Changing a nanobody against the RQC P-site tRNA stabilizing factor

The target is the RQC P-site tRNA stabilizing factor, a small protein of bacterial ribosome quality control.

Target sequence: MRLDKYLKVSRIIKRRPVAKEVADKGRIKVNGVLAKSSTDLKINDQVEIRFGNKILTVRVLEMKDSTKKEDATKMYDIIKETRVESNEEA

Its site combines a loop from R11 to K14, hydrophobic strand residues such as F51 and L56, a loop carrying E62, and a helical stretch from K69 to K74 that leads into the strand from Y76 to E81.

Starting nanobody: QVQLQESGGGLVQAGDSLRLSCTTSGSTFSDYNMGWFRQAPGEEREFGASIRGDGRTSYADSVKGRFTISRDNAKNTVYLQMNSLKAEDTAVYYCAAYGGDYGHDWLIEVYWGQGTQVTVSS

Co-folded model of the target and the binder:
Amino acid sequence: MRLDKYLKVSRIIKRRPVAKEVADKGRIKVNGVLAKSSTDLKINDQVEIRFGNKILTVRVLEMKDSTKKEDATKMYDIIKETRVESNEEA
Amino acid sequence: QVQLQESGGGLVQAGDSLRLSCTTSGSTFSDYNMGWFRQAPGEEREFGASIRGDGRTSYADSVKGRFTISRDNAKNTVYLQMNSLKAEDTAVYYCAAYGGDYGHDWLIEVYWGQGTQVTVSS
């Protein structure tokens, strides 16, 4: 499944055009590698999403083309949320 | 908006058991995935266990077989049963709730508790 579609159907990102823009602006890594909106995901991939001074990391558990909220919450776990501050780079 | 309160931390000996609790307040507990994370001194906060709204669980390899996550929707509470504790389990344990709302216009919000200290002496 494409990265931008996955982020939308999992409801990690609210809108697919935003998921595409965020990925294509270089704010998403898959397994530590910079990704594009067209990057194909696999089960157990780690997806890092940067917004502001935070990085949210999720693990892909399921990929289902569904509009249901109960399906969306099954698709990922949170691995970590880290803070990136310019004066605390260590 | 979700508020989380952990309890049950303390000082125990290696081999002991301890049960952590996390009570939530807010309008949407049953819709949230819940998790327990931990942060040892000088380390990043790391995933320990999660329980999804449908009751499915996930565990980090370091705790699998020793820790059990569970939830009681009637009490808006998630638990972490920690058995066979080791010195390396010493950390601040954080409850998390996610998958229910967005913190900004476009990204999911993760809510965190304040943490409860678990110290395992050898």

Numbering is sequential along each chain and follows no antibody scheme. The structures are computed, and every verdict on binding is a prediction drawn from a modeled interface, with nothing measured. Each mutant is made from the best design so far, the incumbent, and compared with it.

What happens with I108→V, in the binder's CDR3? The change is predicted to be beneficial, and this mutant becomes the incumbent. Isoleucine makes a backbone hydrogen bond with target I12 and lies against I12, L56 and Y76. Valine, one carbon smaller, keeps only the bond and packing with I12. Lost contacts do not explain a gain, though the smaller side chain may fit more easily.

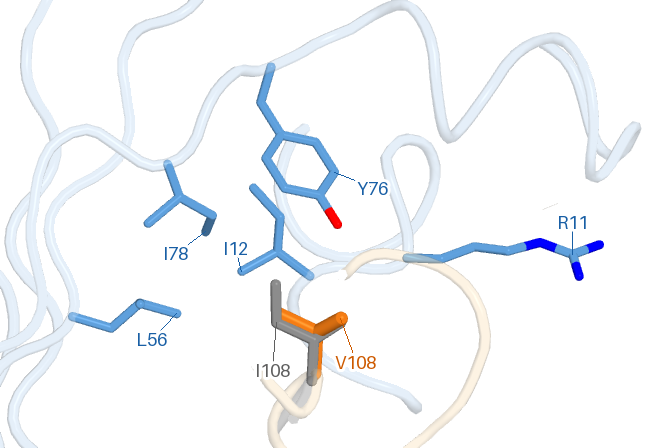
Binder I108→V near target I12, L56 and Y76, with the old side chain gray, the new one orange and target residues blue. Only one of the repeated predictions is pictured each time, with dashes for its possible hydrogen bonds; the discussion ignores those that don't recur across predictions.

Suppose we combine R56→K in CDR2 with W106→G in CDR3: how does the binder fare? The prediction is beneficial, and both changes are carried forward. Position 56 loses its salt bridge to target E62. Glycine gives up tryptophan's contacts with target I13, V18, V22, I49 and F51 but retains the backbone bond to K14. Its flexibility may suit this loop, although neither change can be credited alone.

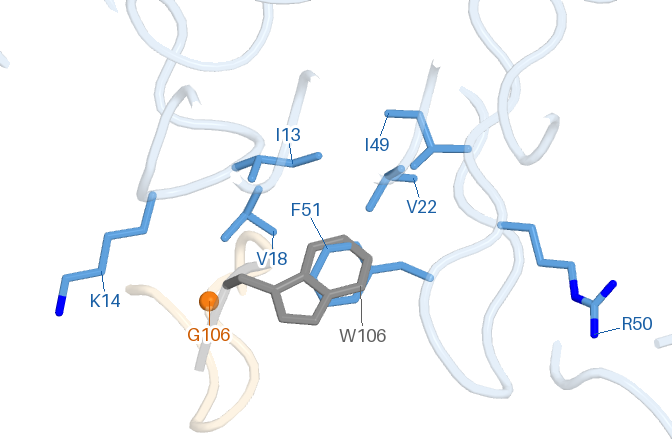
Binder W106→G beside target I13, K14, V18, V22 and F51.

What about G106→F together with V110→A, both in CDR3? This pair is predicted to be strongly deleterious. In the incumbent, G106 bonds to the backbone of target K14, and V110 rests against target I78 and E81. The mutant cannot be placed reliably on the target, so there are no new contacts from which to read a cause.

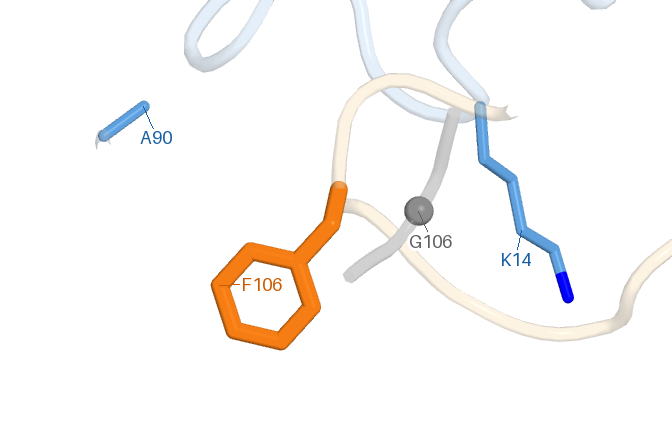
Binder G106→F, with target K14 and A90.

How does the binder respond to V108→W? A strongly deleterious effect is predicted. Tryptophan preserves valine's contacts with target I12, reaches I49, F51, K54 and L56, and adds hydrogen bonds to K54 and E81. Meanwhile, binder L107 loses target L56, and binder F37 loses target I79. The large ring seems to win its contacts at the expense of other parts of the interface.

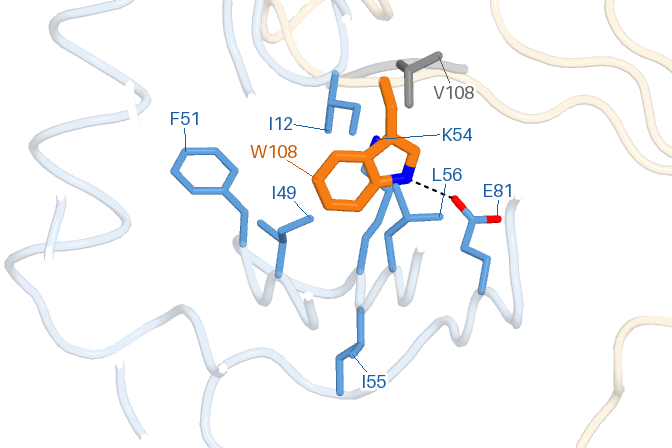
Binder V108→W among target I12, I49, F51, K54, L56 and E81.

What do you expect from the CDR3 pair Y102→K and V108→I? The mutant is predicted to be deleterious. Tyrosine lies along target R11 and K14, whereas lysine finds no lasting partner, plausibly because those residues share its positive charge. Isoleucine regains target L56 and Y76, but it has already compared unfavorably with valine, so both changes may contribute.

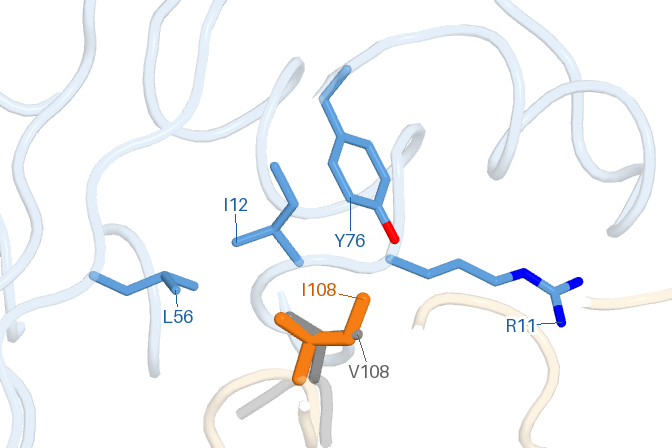
Binder V108→I near target I12, L56 and Y76.

And if CDR3 receives G99→R alone? The change is predicted to be neutral, and the incumbent stays. Glycine only grazes target K69, T73 and Y76, while arginine brings a like charge near K69. Binder D101 gains a salt bridge to that lysine, but hydrogen bonds from binder G100 to target K69 and binder Y98 to target D77 disappear. Gains and losses may roughly cancel.

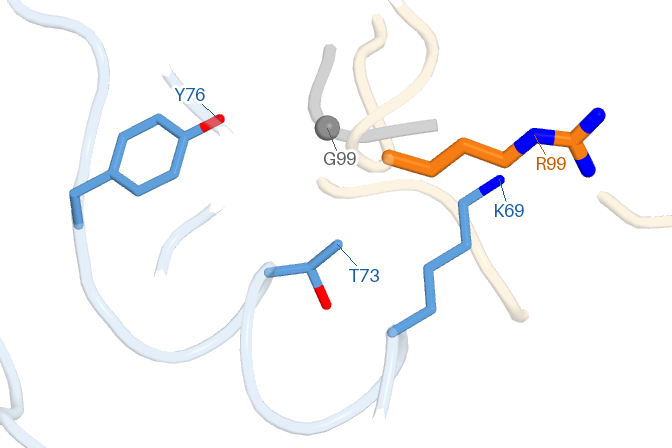
Binder G99→R with target K69, T73 and Y76.

Next door, what does Y98→L do? It is predicted to be strongly deleterious. Tyrosine covers target Y76 and I78 and forms hydrogen bonds with D77 and the I78 backbone. Leucine retains only the packing against I78. The cost could come from the missing bonds, the lost Y76 contact or leucine's shape, and this mutant cannot separate them.

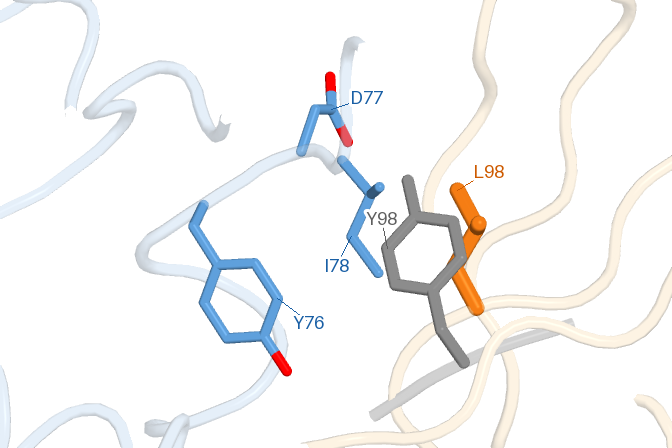
Binder Y98→L against target Y76, D77 and I78.

Where does D54→L in CDR2, paired with Y102→W, leave us? The predicted effect is neutral, so neither is kept. Aspartate rests against target K74, which leucine scarcely reaches. Tryptophan maintains tyrosine's packing with target R11 and K14 and adds a hydrogen bond to the R11 backbone. Either aromatic ring may serve against these long, basic side chains, though the two changes could also offset each other.

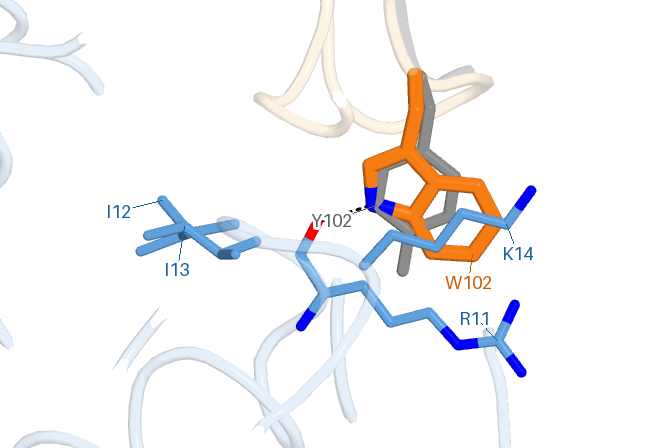
Binder Y102→W beside the target loop from R11 to K14.

How do L107→W and V110→F fare in CDR3? Together they are predicted to be strongly deleterious. Leucine touches target F51 and L56, and tryptophan adds I12, I13, I49 and K54. Phenylalanine keeps target I78 and trades E81 for L56. Elsewhere, binder R52 loses its salt bridge to target E62, and binder F37 and Y98 each give up a contact. The added bulk may shift how the nanobody sits.

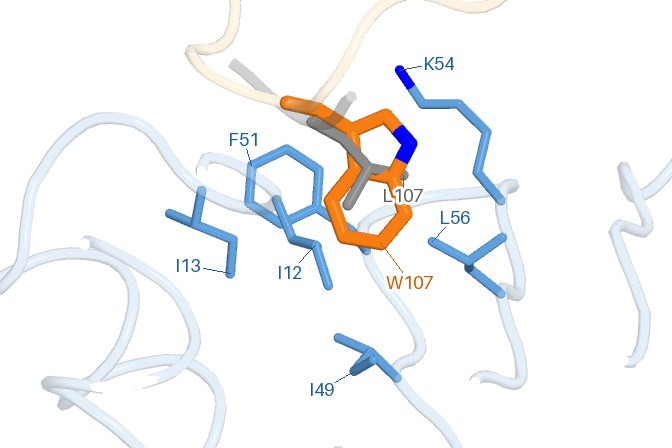
Binder L107→W among target I12, I13, I49, F51, K54 and L56.

What would you guess for Y98→V? The prediction is neutral, leaving the incumbent in place. Valine lacks tyrosine's hydrogen bonds but stays against both target Y76 and I78. Those bonds therefore look dispensable, and the contrast with leucine suggests that a shape able to meet Y76 matters more.

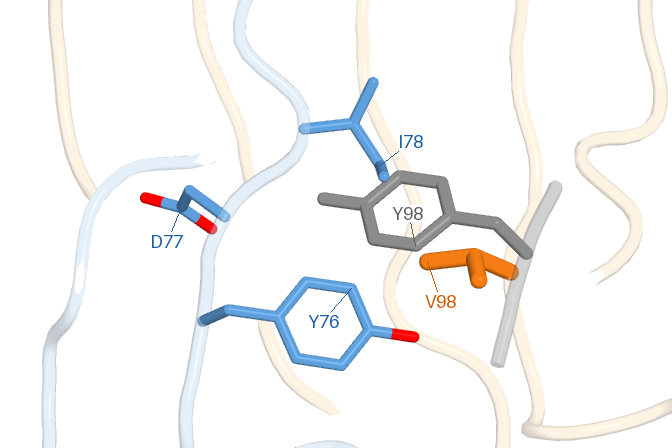
Binder Y98→V against target Y76, D77 and I78.

What follows when R52→Y in CDR2 accompanies V110→F? The outcome is predicted to be strongly deleterious. Tyrosine lies against target T73 and K74 but loses arginine's salt bridge to E62 and its hydrogen bond to the K74 backbone. Phenylalanine adds target L56 to valine's contacts. Losing the charge pair is a plausible cost, but V110→F also appears in an earlier setback and may share the blame.

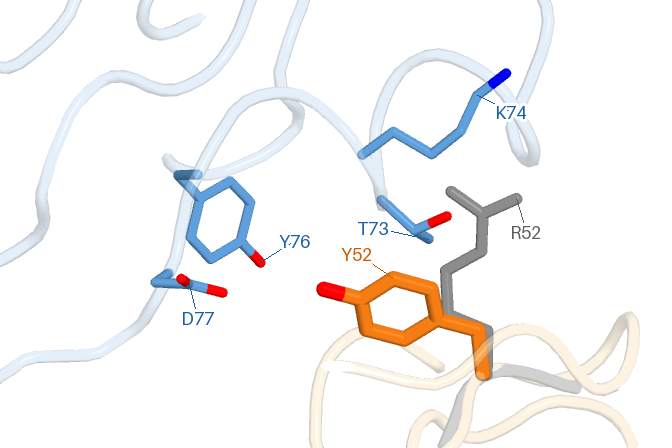
Binder R52→Y near target T73, K74, Y76 and D77, with the old binder laid onto the new pose.

How about Y102→G with L107→F? This combination is predicted to be deleterious. Glycine abandons the packing with target R11 and K14, while phenylalanine extends beyond target F51 and L56 to I12, I13 and I49. Either the missing ring at binder position 102 or the extra bulk at 107 could be responsible.

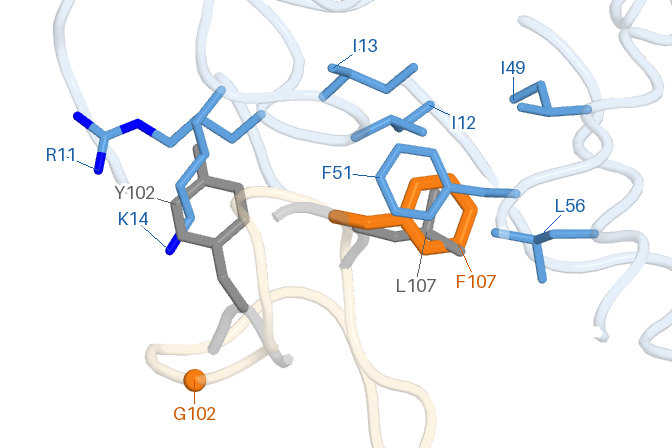
Binder L107→F and Y102→G with target R11 to K14, I49, F51 and L56.

What if CDR3 takes G100→W and L107→Y? A strongly deleterious result is predicted. Tryptophan keeps the backbone hydrogen bond to target K69 and adds packing with K69 and T73. Tyrosine stays on target F51 but leaves L56 for I13 and V22, and binder D105 loses target F51. Every aromatic tried at 107 accompanies a setback, though always alongside another change.

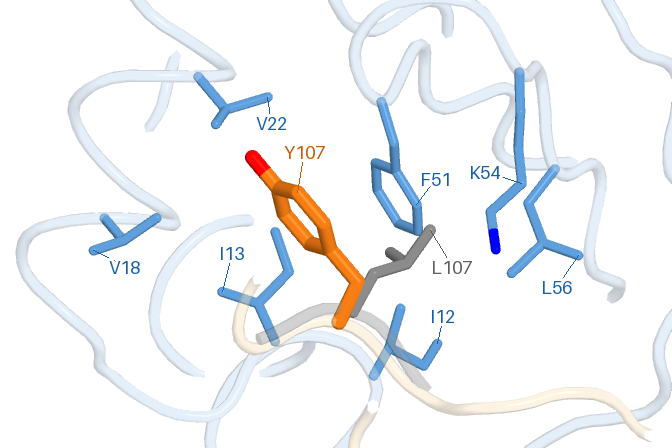
Binder L107→Y near target I13, V22, F51 and L56.

What happens when Y98→V and G99→R come together? The pair is predicted to be beneficial and becomes the incumbent. Valine again holds target Y76 and I78 without tyrosine's hydrogen bonds, and arginine again sits near target K69. This time, binder D31 in CDR1 gains a backbone hydrogen bond to target T73 and lies against E70, despite their like charges. Each change is neutral alone, so the benefit seems to need both, perhaps because together they let CDR1 settle against the helix.

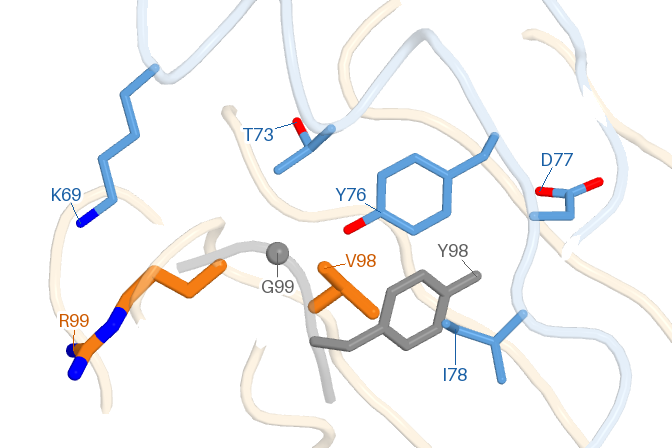
Binder Y98→V and G99→R with target K69, T73, Y76, D77 and I78.

From here, what do S50→Y in CDR2 and D101→W in CDR3 bring? They are predicted to be strongly deleterious. Serine's hydrogen bond to target D77 gives way to simple packing, probably a poor exchange for a carboxylate. Position 101 only brushes target K69 before and after. Binder D31 also loses its bond to target T73, and binder N33 its bond to the backbone of target Y76.

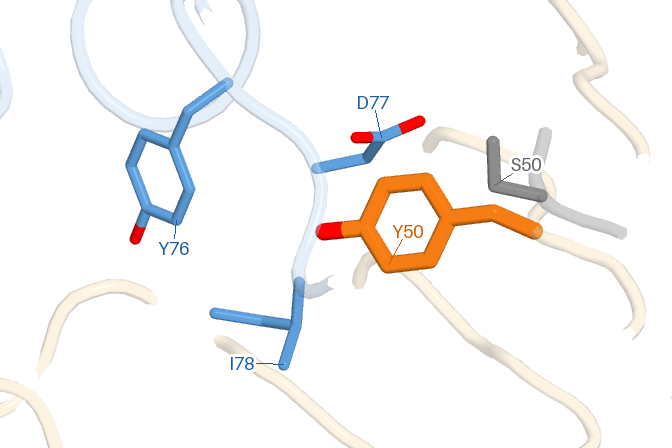
Binder S50→Y beside target Y76, D77 and I78.

How does S58→G in CDR2 fare with G106→S? The predicted effect is strongly deleterious. Glycine at 58 has no hydroxyl, so the hydrogen bond to target D77 goes. Serine at 106 preserves the backbone bond to target K14, while binder D31 loses its hold on the helix. The missing D77 bond is a likely cost, although the pair does not isolate it.

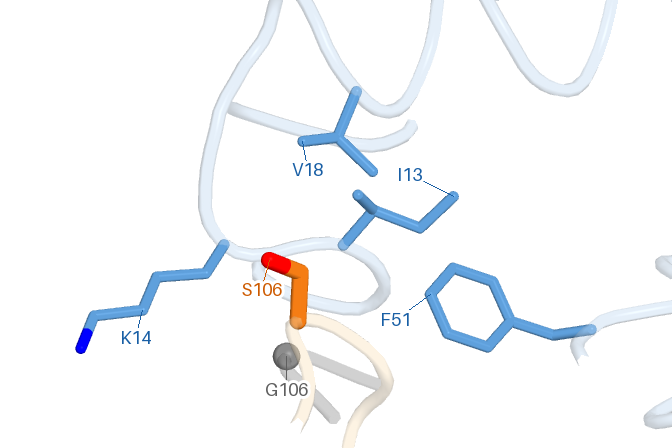
Binder G106→S near target I13, K14, V18 and F51.

What does the charge reversal R52→E do? It is predicted to be strongly deleterious. Glutamate still touches target K74, but the salt bridge to E62 and the bond to the K74 backbone are gone, and CDR1 loses contacts with target T73. Because this change stands alone, it points to arginine's charge and hydrogen bond donors as a good match for this patch.

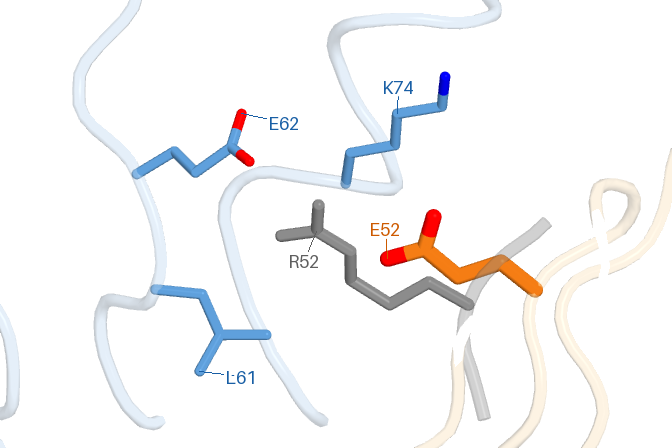
Binder R52→E with target L61, E62 and K74.

And what of R99→L with G106→S? The mutant is predicted to be deleterious. Leucine removes the like charge near target K69 but only skims K69 and T73, and serine keeps the backbone bond to target K14. Binder D31 again loses target E70 and T73. That loss occurs in both mutants carrying G106→S, so it cannot be pinned on leucine.

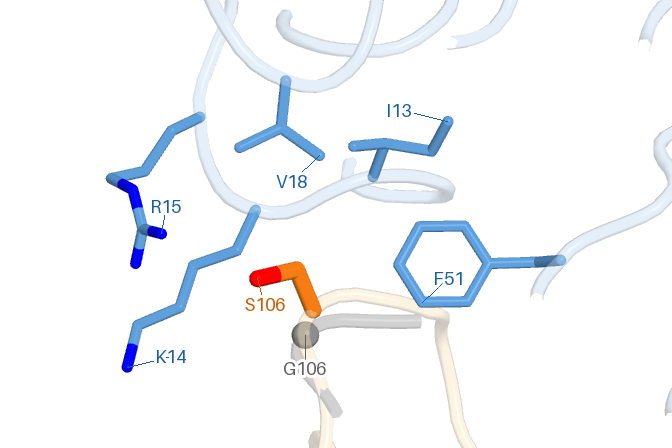
Binder G106→S beside target I13, K14, R15, V18 and F51.

The best design overall is the incumbent carrying R56→K, Y98→V, G99→R, W106→G and I108→V. Relative to the start, this set of changes is predicted to be strongly beneficial.

Final nanobody: QVQLQESGGGLVQAGDSLRLSCTTSGSTFSDYNMGWFRQAPGEEREFGASIRGDGKTSYADSVKGRFTISRDNAKNTVYLQMNSLKAEDTAVYYCAAVRGDYGHDGLVEVYWGQGTQVTVSS

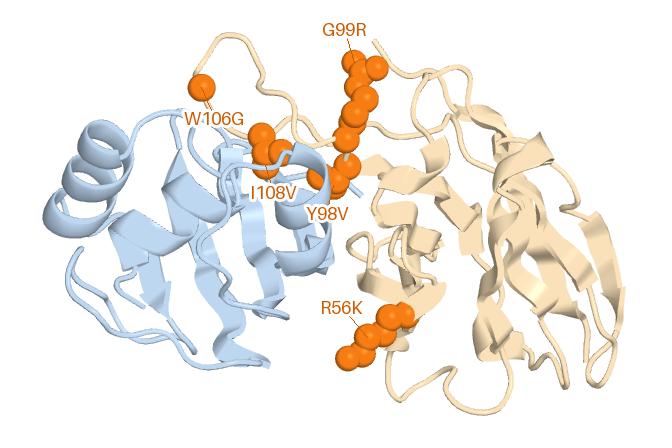
The whole final complex, with the target pale blue, the binder pale orange and the side chains that differ from the start as orange spheres.

So what does this target want from a binder? On the polar side, the predictions favor arginine at binder position 52, facing target E62 and K74, and small hydrogen bonding side chains around target D77, supplied by binder N33, S50 and S58. Binder framework residues F37, F47, E44 and W112 line the target strand from I78 to E81, though no mutant tests them.

In the binder's CDR3, the predictions favor valine at 98, against target Y76 and I78, paired with arginine at 99. They lean toward an aromatic at 102, beside target R11 and K14. They also favor compact residues farther along: binder G106 and V108 bonding to the backbone of target K14 and I12, with binder L107 and V110 covering the hydrophobic strands.

What they discourage most clearly in the binder is glutamate at 52, leucine at 98 and tryptophan at 108. Paired changes also argue, less firmly, against aromatics at 106, 107 or 110 and against removing the serines that meet target D77. Larger side chains often touch more of this target without improving predicted binding, so the predictions favor a modest fit that leaves the rest of the interface in place.